Substitutions in an antibody Fv against TsaE

The target is TsaE from Bacteroidota, a protein involved in making the tRNA modification threonylcarbamoyladenosine.

Target sequence: MDTLKAKMIMSDILHRHISKSPDDLHFLCSWIEGQPAGQIWCCVGPVGAGKTSMVKQFIRQYGANPEVNSPTYSLWHQYPMKNGHVCHHLDLYRLQSLEEFIELDFFESLENEDVCFIEWPELIETYLEQEMIPFSIIQIEEDQSQREFRILKGITV

Starting Fv: VH: EVQLQQSGAEIVRSGASVKLSCAASGFIDDDIRFHWVKQRPEQGLEWIGWIMPGGISTAYAPKFQGKATMTADTSSNTAYLQLSRLTSEDTAVYFCNGRFYDESLGLLHYWGQGTTLTVSS VL: DVLMTQTPLSLPVSLGDQASISCRSSQSVQTSLGITLLEWYLQKPGQSPKLLIYKASDLASGVPDRFSGSGSGTDFTLKISRVEAEDLGVYYCFQRRFKKKTFGGGTKLEIK

Backbone model:
Amino acid sequence: MDTLKAKMIMSDILHRHISKSPDDLHFLCSWIEGQPAGQIWCCVGPVGAGKTSMVKQFIRQYGANPEVNSPTYSLWHQYPMKNGHVCHHLDLYRLQSLEEFIELDFFESLENEDVCFIEWPELIETYLEQEMIPFSIIQIEEDQSQREFRILKGITV
Amino acid sequence: EVQLQQSGAEIVRSGASVKLSCAASGFIDDDIRFHWVKQRPEQGLEWIGWIMPGGISTAYAPKFQGKATMTADTSSNTAYLQLSRLTSEDTAVYFCNGRFYDESLGLLHYWGQGTTLTVSS
Amino acid sequence: DVLMTQTPLSLPVSLGDQASISCRSSQSVQTSLGITLLEWYLQKPGQSPKLLIYKASDLASGVPDRFSGSGSGTDFTLKISRVEAEDLGVYYCFQRRFKKKTFGGGTKLEIK
Repeated sequence: MDTLKAKMIMSDILHRHISKSPDDLHFLCSWIEGQPAGQIWCCVGPVGAGKTSMVKQFIRQYGANPEVNSPTYSLWHQYPMKNGHVCHHLDLYRLQSLEEFIELDFFESLENEDVCFIEWPELIETYLEQEMIPFSIIQIEEDQSQREFRILKGITV
Repeated sequence: EVQLQQSGAEIVRSGASVKLSCAASGFIDDDIRFHWVKQRPEQGLEWIGWIMPGGISTAYAPKFQGKATMTADTSSNTAYLQLSRLTSEDTAVYFCNGRFYDESLGLLHYWGQGTTLTVSS
Repeated sequence: DVLMTQTPLSLPVSLGDQASISCRSSQSVQTSLGITLLEWYLQKPGQSPKLLIYKASDLASGVPDRFSGSGSGTDFTLKISRVEAEDLGVYYCFQRRFKKKTFGGGTKLEIK
């Protein structure tokens, strides 16, 4: 069974946010920043669901340089944060294999208290489990003109 | 088909800065990682750091933080290494290396020819 | 820092001999998935390094099968089954398991 899919089915919702437009993501991002440092956020949802918009909003609020553009040219961006740590944004949509991911040296490059947002995390599911890497899931679902962001516990520590 | 062409030899005064370049030709993948490697005369290889295209993602060996600054220009497929406050210990050959993993071909791996930097007092 | 120790520092051989070069890391360079992030390079005089082996045992494209790599965790070996003149030079092991990447000190393969 797909571990991320199983967690989304069986996990309690830790937090829920309903967005009526991309512009009201500020409160969700404030809640995310309020969590313990060093979080890995696995963002799950269909194309166009708002995964990237949420990350852009987070960088606008807490990034050292609030003028943020979409990282359309790179699968991995590092954003210096006001607090002196780094926000990592990964989009794994175009990766074809776990070996491609391992060549990034992503987890080898993390510092304590860096925050990570990983879009399309399914490719690295087995890696996360076997390395015992704690993560949380941000599940995004669209209902009519609204989007629901559901925060689920990934791996239990 | 992919070739990395490094800039020519440099003789530079102690205390100055220099910017070395590594231009990729035939390359179309913005996810290639560029590494920089230093080799002092009659010495071994020393890793400086890596940069991904787009110039946003980098890592440096602690010895080179503050000494080296890596940048890249994806429009020209060129990686740069800037070295500041040069001393005689910066006299070396500097290699660039481009790498990425192809699912059918495995690790693909390209080296520039090296750039000799001489720091004069 | 991960210290990479190569032995011997110099390995004199006759052409046609088998050669064996060791590399030891101060920490394991293997992921929990069993992927070993260790590479071997050959540098001939006046040339750039050339990749021979990655993942401890996988031959790079265009490398002759007289080269082989083995080992896991902390102890690694590069073997050349029949040394040819084009194999002479300095061999380096390289780990990329950690943020700071490190080379071994090198092993010079030279004629007796």

The site combines an acidic helical stretch around Glu99 to Glu108, a strand carrying Trp76 and Gln78, and a patch around Tyr127 and Glu131. Binder residues are marked HC (heavy chain) or LC (light chain), unmarked residues are the target's, and numbering runs sequentially along each chain. All structures and outcomes here are computed, not measured, so real binding may differ. Each mutant is built on the baseline, the best design so far.

1. Flag on HC R33I, T58I and R99Q with LC K55H: a large predicted affinity loss. In the baseline, HC Arg33, HC Arg99 and LC Lys55 form salt bridges with Asp105, Glu103 and Glu99 respectively, while HC Thr58 only grazes Gln78. The mutant has no reliable placement. Removing so much positive charge opposite an acidic surface may explain this.

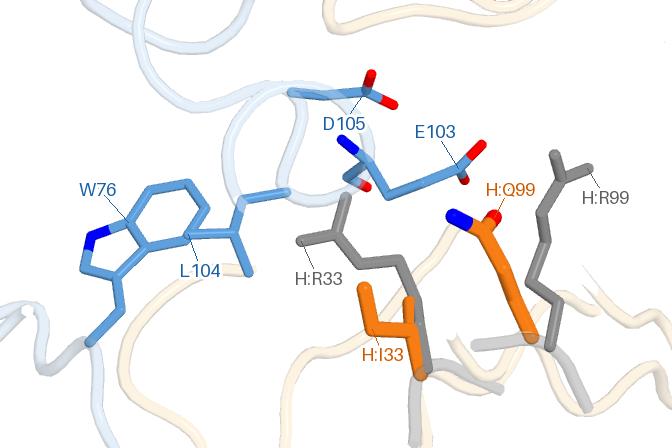
HC R33I and R99Q overlaid on the baseline pose near Glu103 and Asp105, with old side chains gray, new ones orange and target residues blue. Only one of the repeated predictions is pictured each time, with dashes for its possible hydrogen bonds; a bond that most other predictions lack is treated as absent in the text.

2. Owing to LC L37E and R97I, the complex is predicted to weaken sharply. LC Leu37 lies at the edge of Ile102 and Glu108, and LC Arg97 pairs with Glu108. The mutant cannot be docked with confidence, plausibly because it adds a carboxylate and removes a cation beside that glutamate.

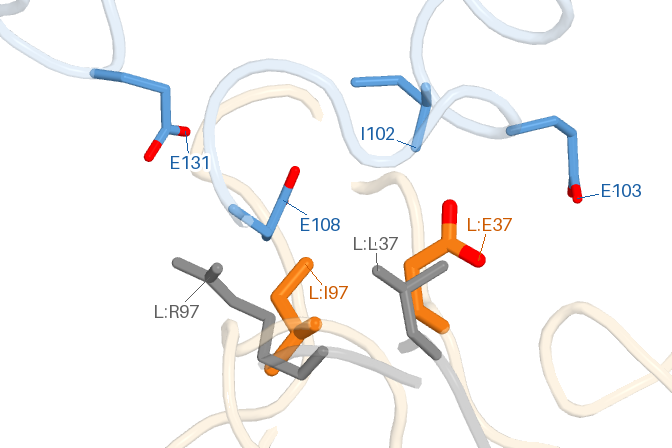
LC L37E and R97I with Ile102, Glu108 and Glu131.

3. If we introduce HC H109N and LC L33G, we expect tighter binding, and this mutant becomes the baseline. LC Leu33 rests against Tyr127 and Gln130, whereas the glycine hydrogen-bonds to Glu131 through its backbone, perhaps because the loop can approach more closely. HC position 109 makes no lasting contact either way. The bridge from LC Arg97 to Glu108 disappears, so it seems dispensable.

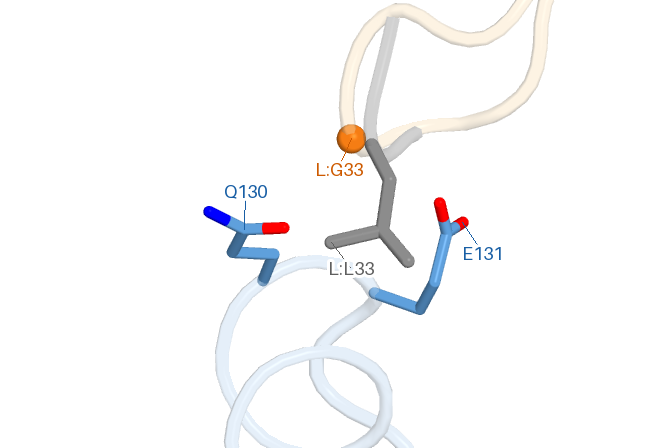
LC L33G with Gln130 and Glu131, the old binder overlaid on the new pose.

4. It would seem that HC R33Y with LC T31N and Y54L leaves predicted affinity far lower. The substitutions remove HC Arg33, which bonds to Asp105 and the Leu104 backbone, and LC Thr31, which hydrogen-bonds to Glu131. LC Tyr54 is a framework residue without steady contact. No dependable pose emerges, so a poorly fitting aromatic ring and a disturbed framework both remain possible causes.

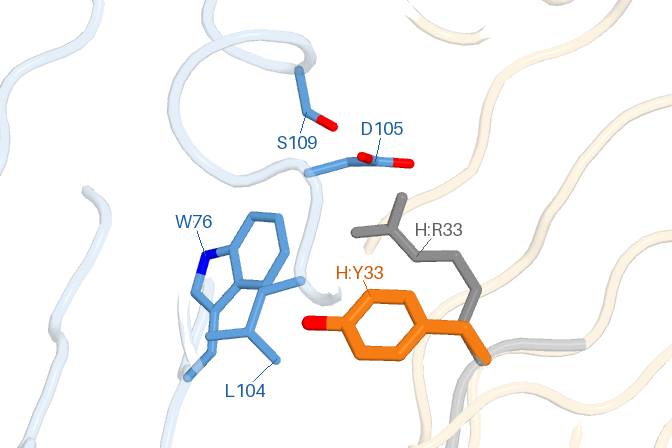
HC R33Y overlaid on the baseline pose near Trp76, Leu104 and Asp105.

5. With HC R33N and LC R96T and K99G, the binder likely ranks far below the baseline. Besides the HC Arg33 contacts, this removes the salt bridges from LC Arg96 to Glu103 and Asp105, and from LC Lys99 to Glu111. The mutant finds no convincing pose, again suggesting that the site tolerates little wholesale loss of positive charge.

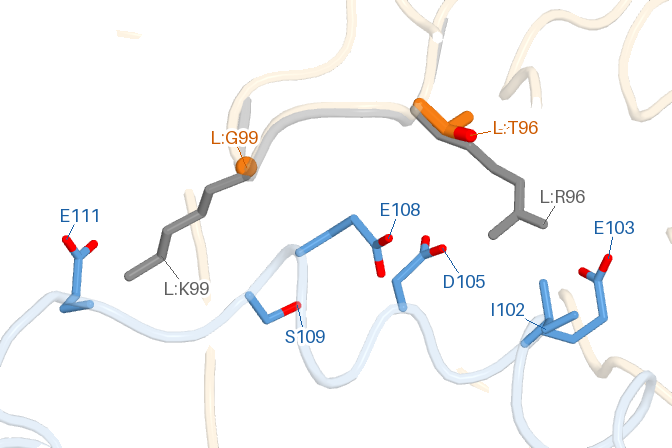
LC K99G and R96T overlaid on the baseline pose near Glu103, Asp105, Glu108 and Glu111.

6. After HC R33L and T58R, the binder is predicted to hold the target more tightly, and both substitutions carry forward. HC Leu33 gives up the Asp105 bridge and only brushes Glu103 and Leu104. HC Arg58 gains a backbone hydrogen bond to Gln78, and HC Ser57 bonds to the Trp76 backbone. Arginine at HC 33 is therefore not essential. The earlier losses may reflect the accompanying substitutions or the shapes of the other replacements.

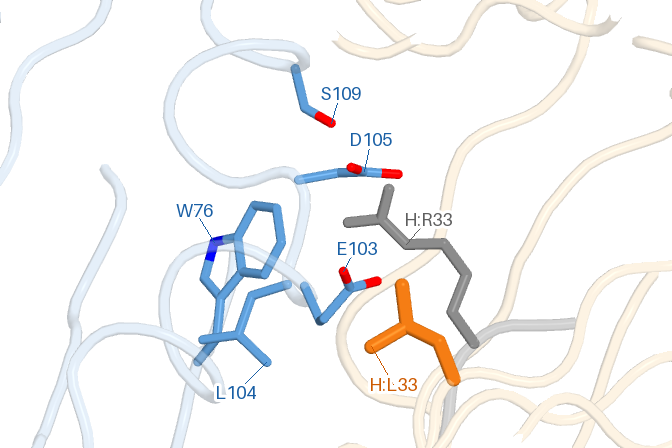
HC R33L with Glu103, Leu104 and Asp105.

7. Flag on HC S57L with LC S32T, G33P and G34S: a large predicted drop in affinity. HC Leu57 still lies against Trp76 and Gln78 but loses the serine's hydrogen bond. LC Thr32 keeps only its backbone bond to Glu131, and LC Pro33 and Ser34 make no steady contact. Proline has no backbone NH to donate, and replacing both glycines may restrict the loop.

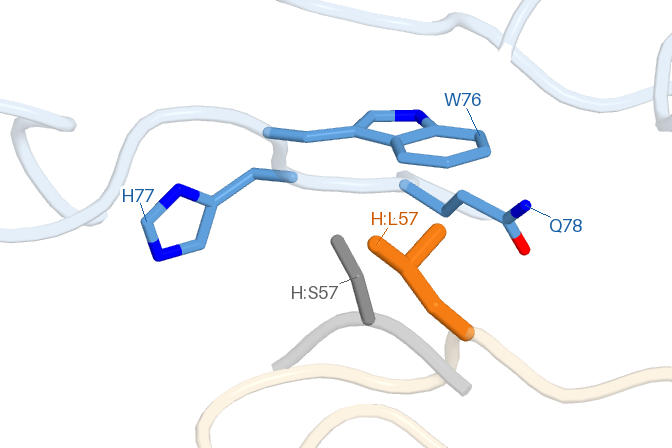
HC S57L with Trp76, His77 and Gln78.

8. Owing to HC M52H, G54T and E103S, the modelled complex strengthens, giving a new baseline. HC Met52 offers only nonpolar contact with Leu75 and Trp76. HC His52 keeps the Trp76 contact and, like HC Thr54, hydrogen-bonds to Gln78. HC Ser103 sits against Gln96 and removes a negative charge near Glu100. The pose also shifts, bringing HC Asp30 and Asp31 onto Ser74, so no single substitution can take the credit.

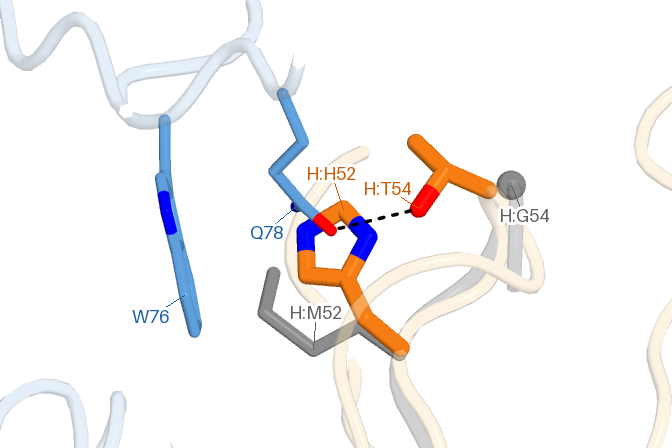
HC M52H and G54T with Trp76 and Gln78, the old binder overlaid on the new pose.

9. If we introduce LC S32A and A60Y, predicted binding holds steady, and the baseline stays. LC Ala32 lacks the serine hydroxyl but keeps its Gln130 contact and its backbone bond to Glu131. LC position 60 has no steady contact in either form. The hydroxyl appears expendable here.

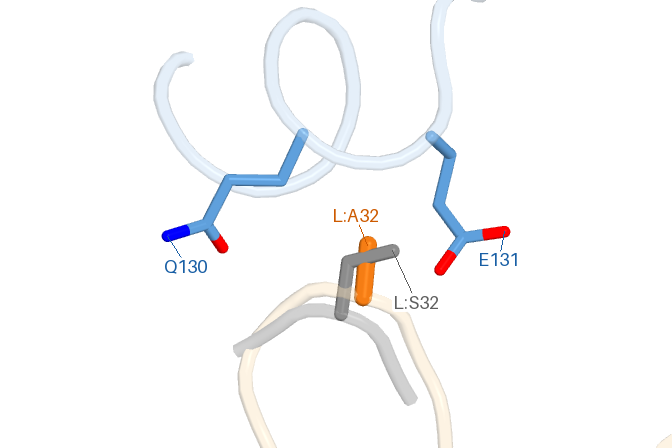
LC S32A with Gln130 and Glu131.

10. It would seem that LC V29L and S32A leave predicted affinity lower. This time LC Ala32 touches Tyr127 and Gln130 without bonding to Glu131, and HC Trp50 and Leu33 lose contact with Trp76 and Leu104. Since the alanine is tolerated in mutant 9, LC Leu29 may be reshaping the loop, although it has no steady target contact itself.

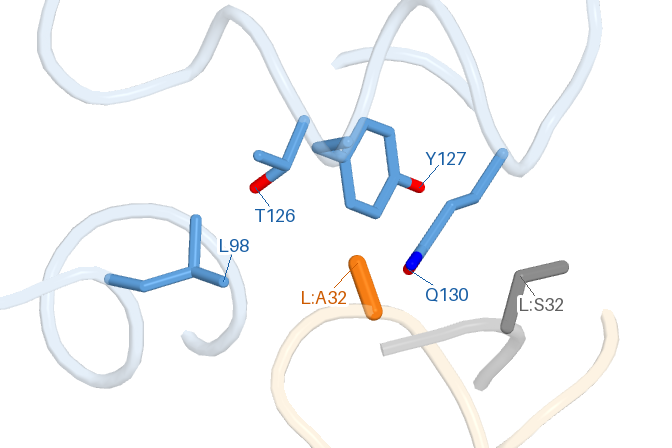
LC S32A with Tyr127 and Gln130, the old binder overlaid on the new pose.

11. With LC L37Y and R96D, the binder likely ranks far below the baseline. LC Leu37 sits against Ile102, while LC Arg96 bonds to the Ile102 backbone and pairs with Glu103. The mutant's placement is unresolved. Aspartate would be expected to repel Glu103, and tyrosine may crowd Ile102.

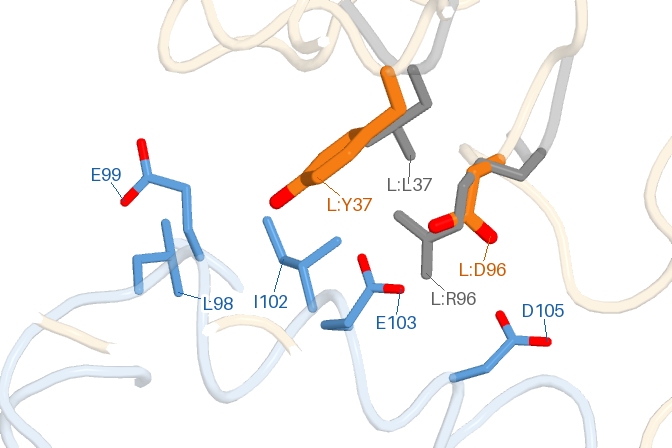
LC R96D and L37Y overlaid on the baseline pose near Ile102, Glu103 and Asp105.

12. After HC I32V with LC T31V and S32A, the binder is expected to hold the target more loosely. LC Val31 makes fuller contact with Tyr127 and Glu131 than the threonine does, and LC Ala32 also reaches Tyr127. However, the HC loses contacts with Leu104 and Trp76. HC position 32 has no steady target contact, so any effect there is probably indirect.

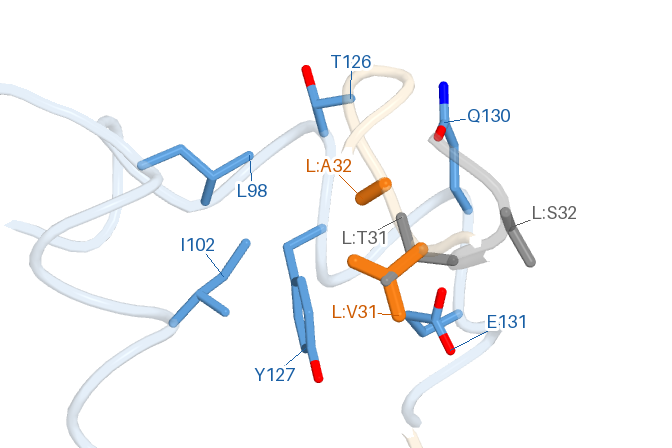
LC S32A and T31V with Tyr127, Gln130 and Glu131, the old binder overlaid on the new pose.

13. Flag on HC P53R with LC T31V, S32A and K55Y: a predicted affinity gain, making this the baseline. LC Val31 and Ala32 again meet Tyr127, and the valine also reaches Ile102. LC Tyr55 trades the lysine's Glu99 salt bridge for contact with Glu99 and Glu103, hydrogen-bonding to the latter. HC Arg53 makes no steady contact. The contrast with mutant 12 could come from LC Tyr55, HC Arg53 or keeping HC Ile32.

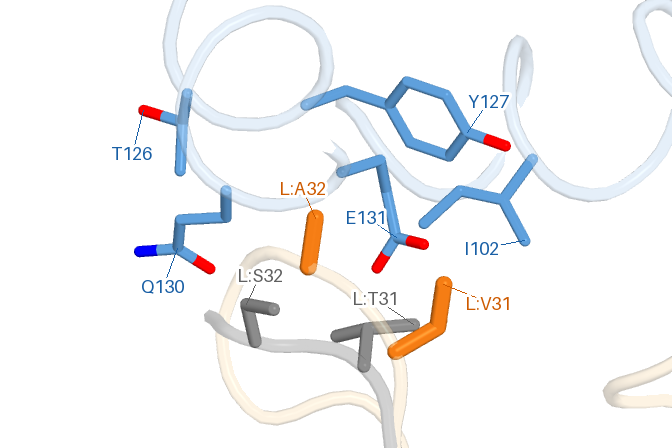
LC S32A and T31V with Ile102, Tyr127 and Glu131, the old binder overlaid on the new pose.

14. Owing to HC D30G and R58D, the predicted complex changes little in strength, and neither substitution is kept. HC Asp30 lies against Ser74, while the glycine only skims it. HC position 58 merely grazes Ser109 with either charge, which may explain why the reversal is tolerated.

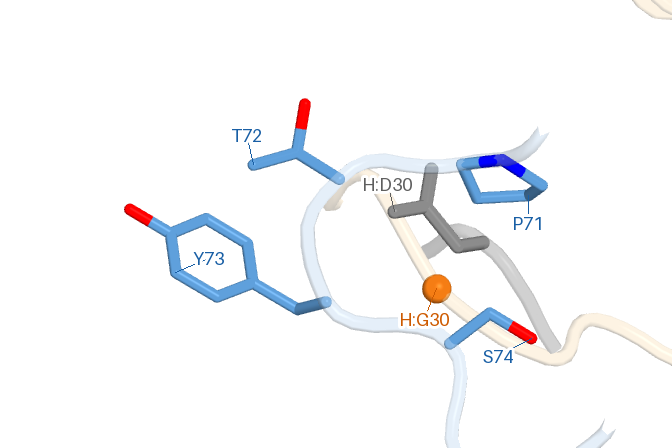
HC D30G with Pro71, Tyr73 and Ser74.

The best design is mutant 13, which has a confidently modelled interface and is predicted to bind far better than the start. It carries HC R33L, M52H, P53R, G54T, T58R, E103S and H109N, and LC T31V, S32A, L33G and K55Y.

Best design: VH: EVQLQQSGAEIVRSGASVKLSCAASGFIDDDILFHWVKQRPEQGLEWIGWIHRTGISRAYAPKFQGKATMTADTSSNTAYLQLSRLTSEDTAVYFCNGRFYDSSLGLLNYWGQGTTLTVSS VL: DVLMTQTPLSLPVSLGDQASISCRSSQSVQVAGGITLLEWYLQKPGQSPKLLIYYASDLASGVPDRFSGSGSGTDFTLKISRVEAEDLGVYYCFQRRFKKKTFGGGTKLEIK

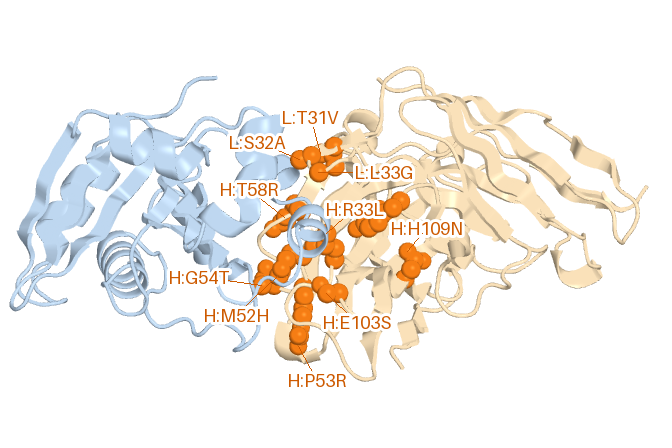
The whole final complex, with the target pale blue, the binder pale orange and side chains that differ from the start as orange spheres.

Along the strand, the predictions favor aromatic contact with Trp76 from HC Trp50 and His52, and hydrogen bonds to Gln78 from HC His52, Thr54 and Ser57. On the acidic stretch, they favor cations at LC 96 and 101 facing Glu103 and Asp105, tyrosines at HC 101 and LC 55 over Glu99 and Glu103, and neutral serine at HC 103 near Glu100. Aliphatic side chains at HC 33 and LC 31, 35 and 37 cover Leu104 and Ile102. Near Tyr127, small residues at LC 32 and 33 let the backbone bond to Gln130 and Glu131.

The predictions disfavor new carboxylates facing the acidic stretch, removing several salt bridges together, and proline at LC 33, though each of these lessons comes from combined substitutions.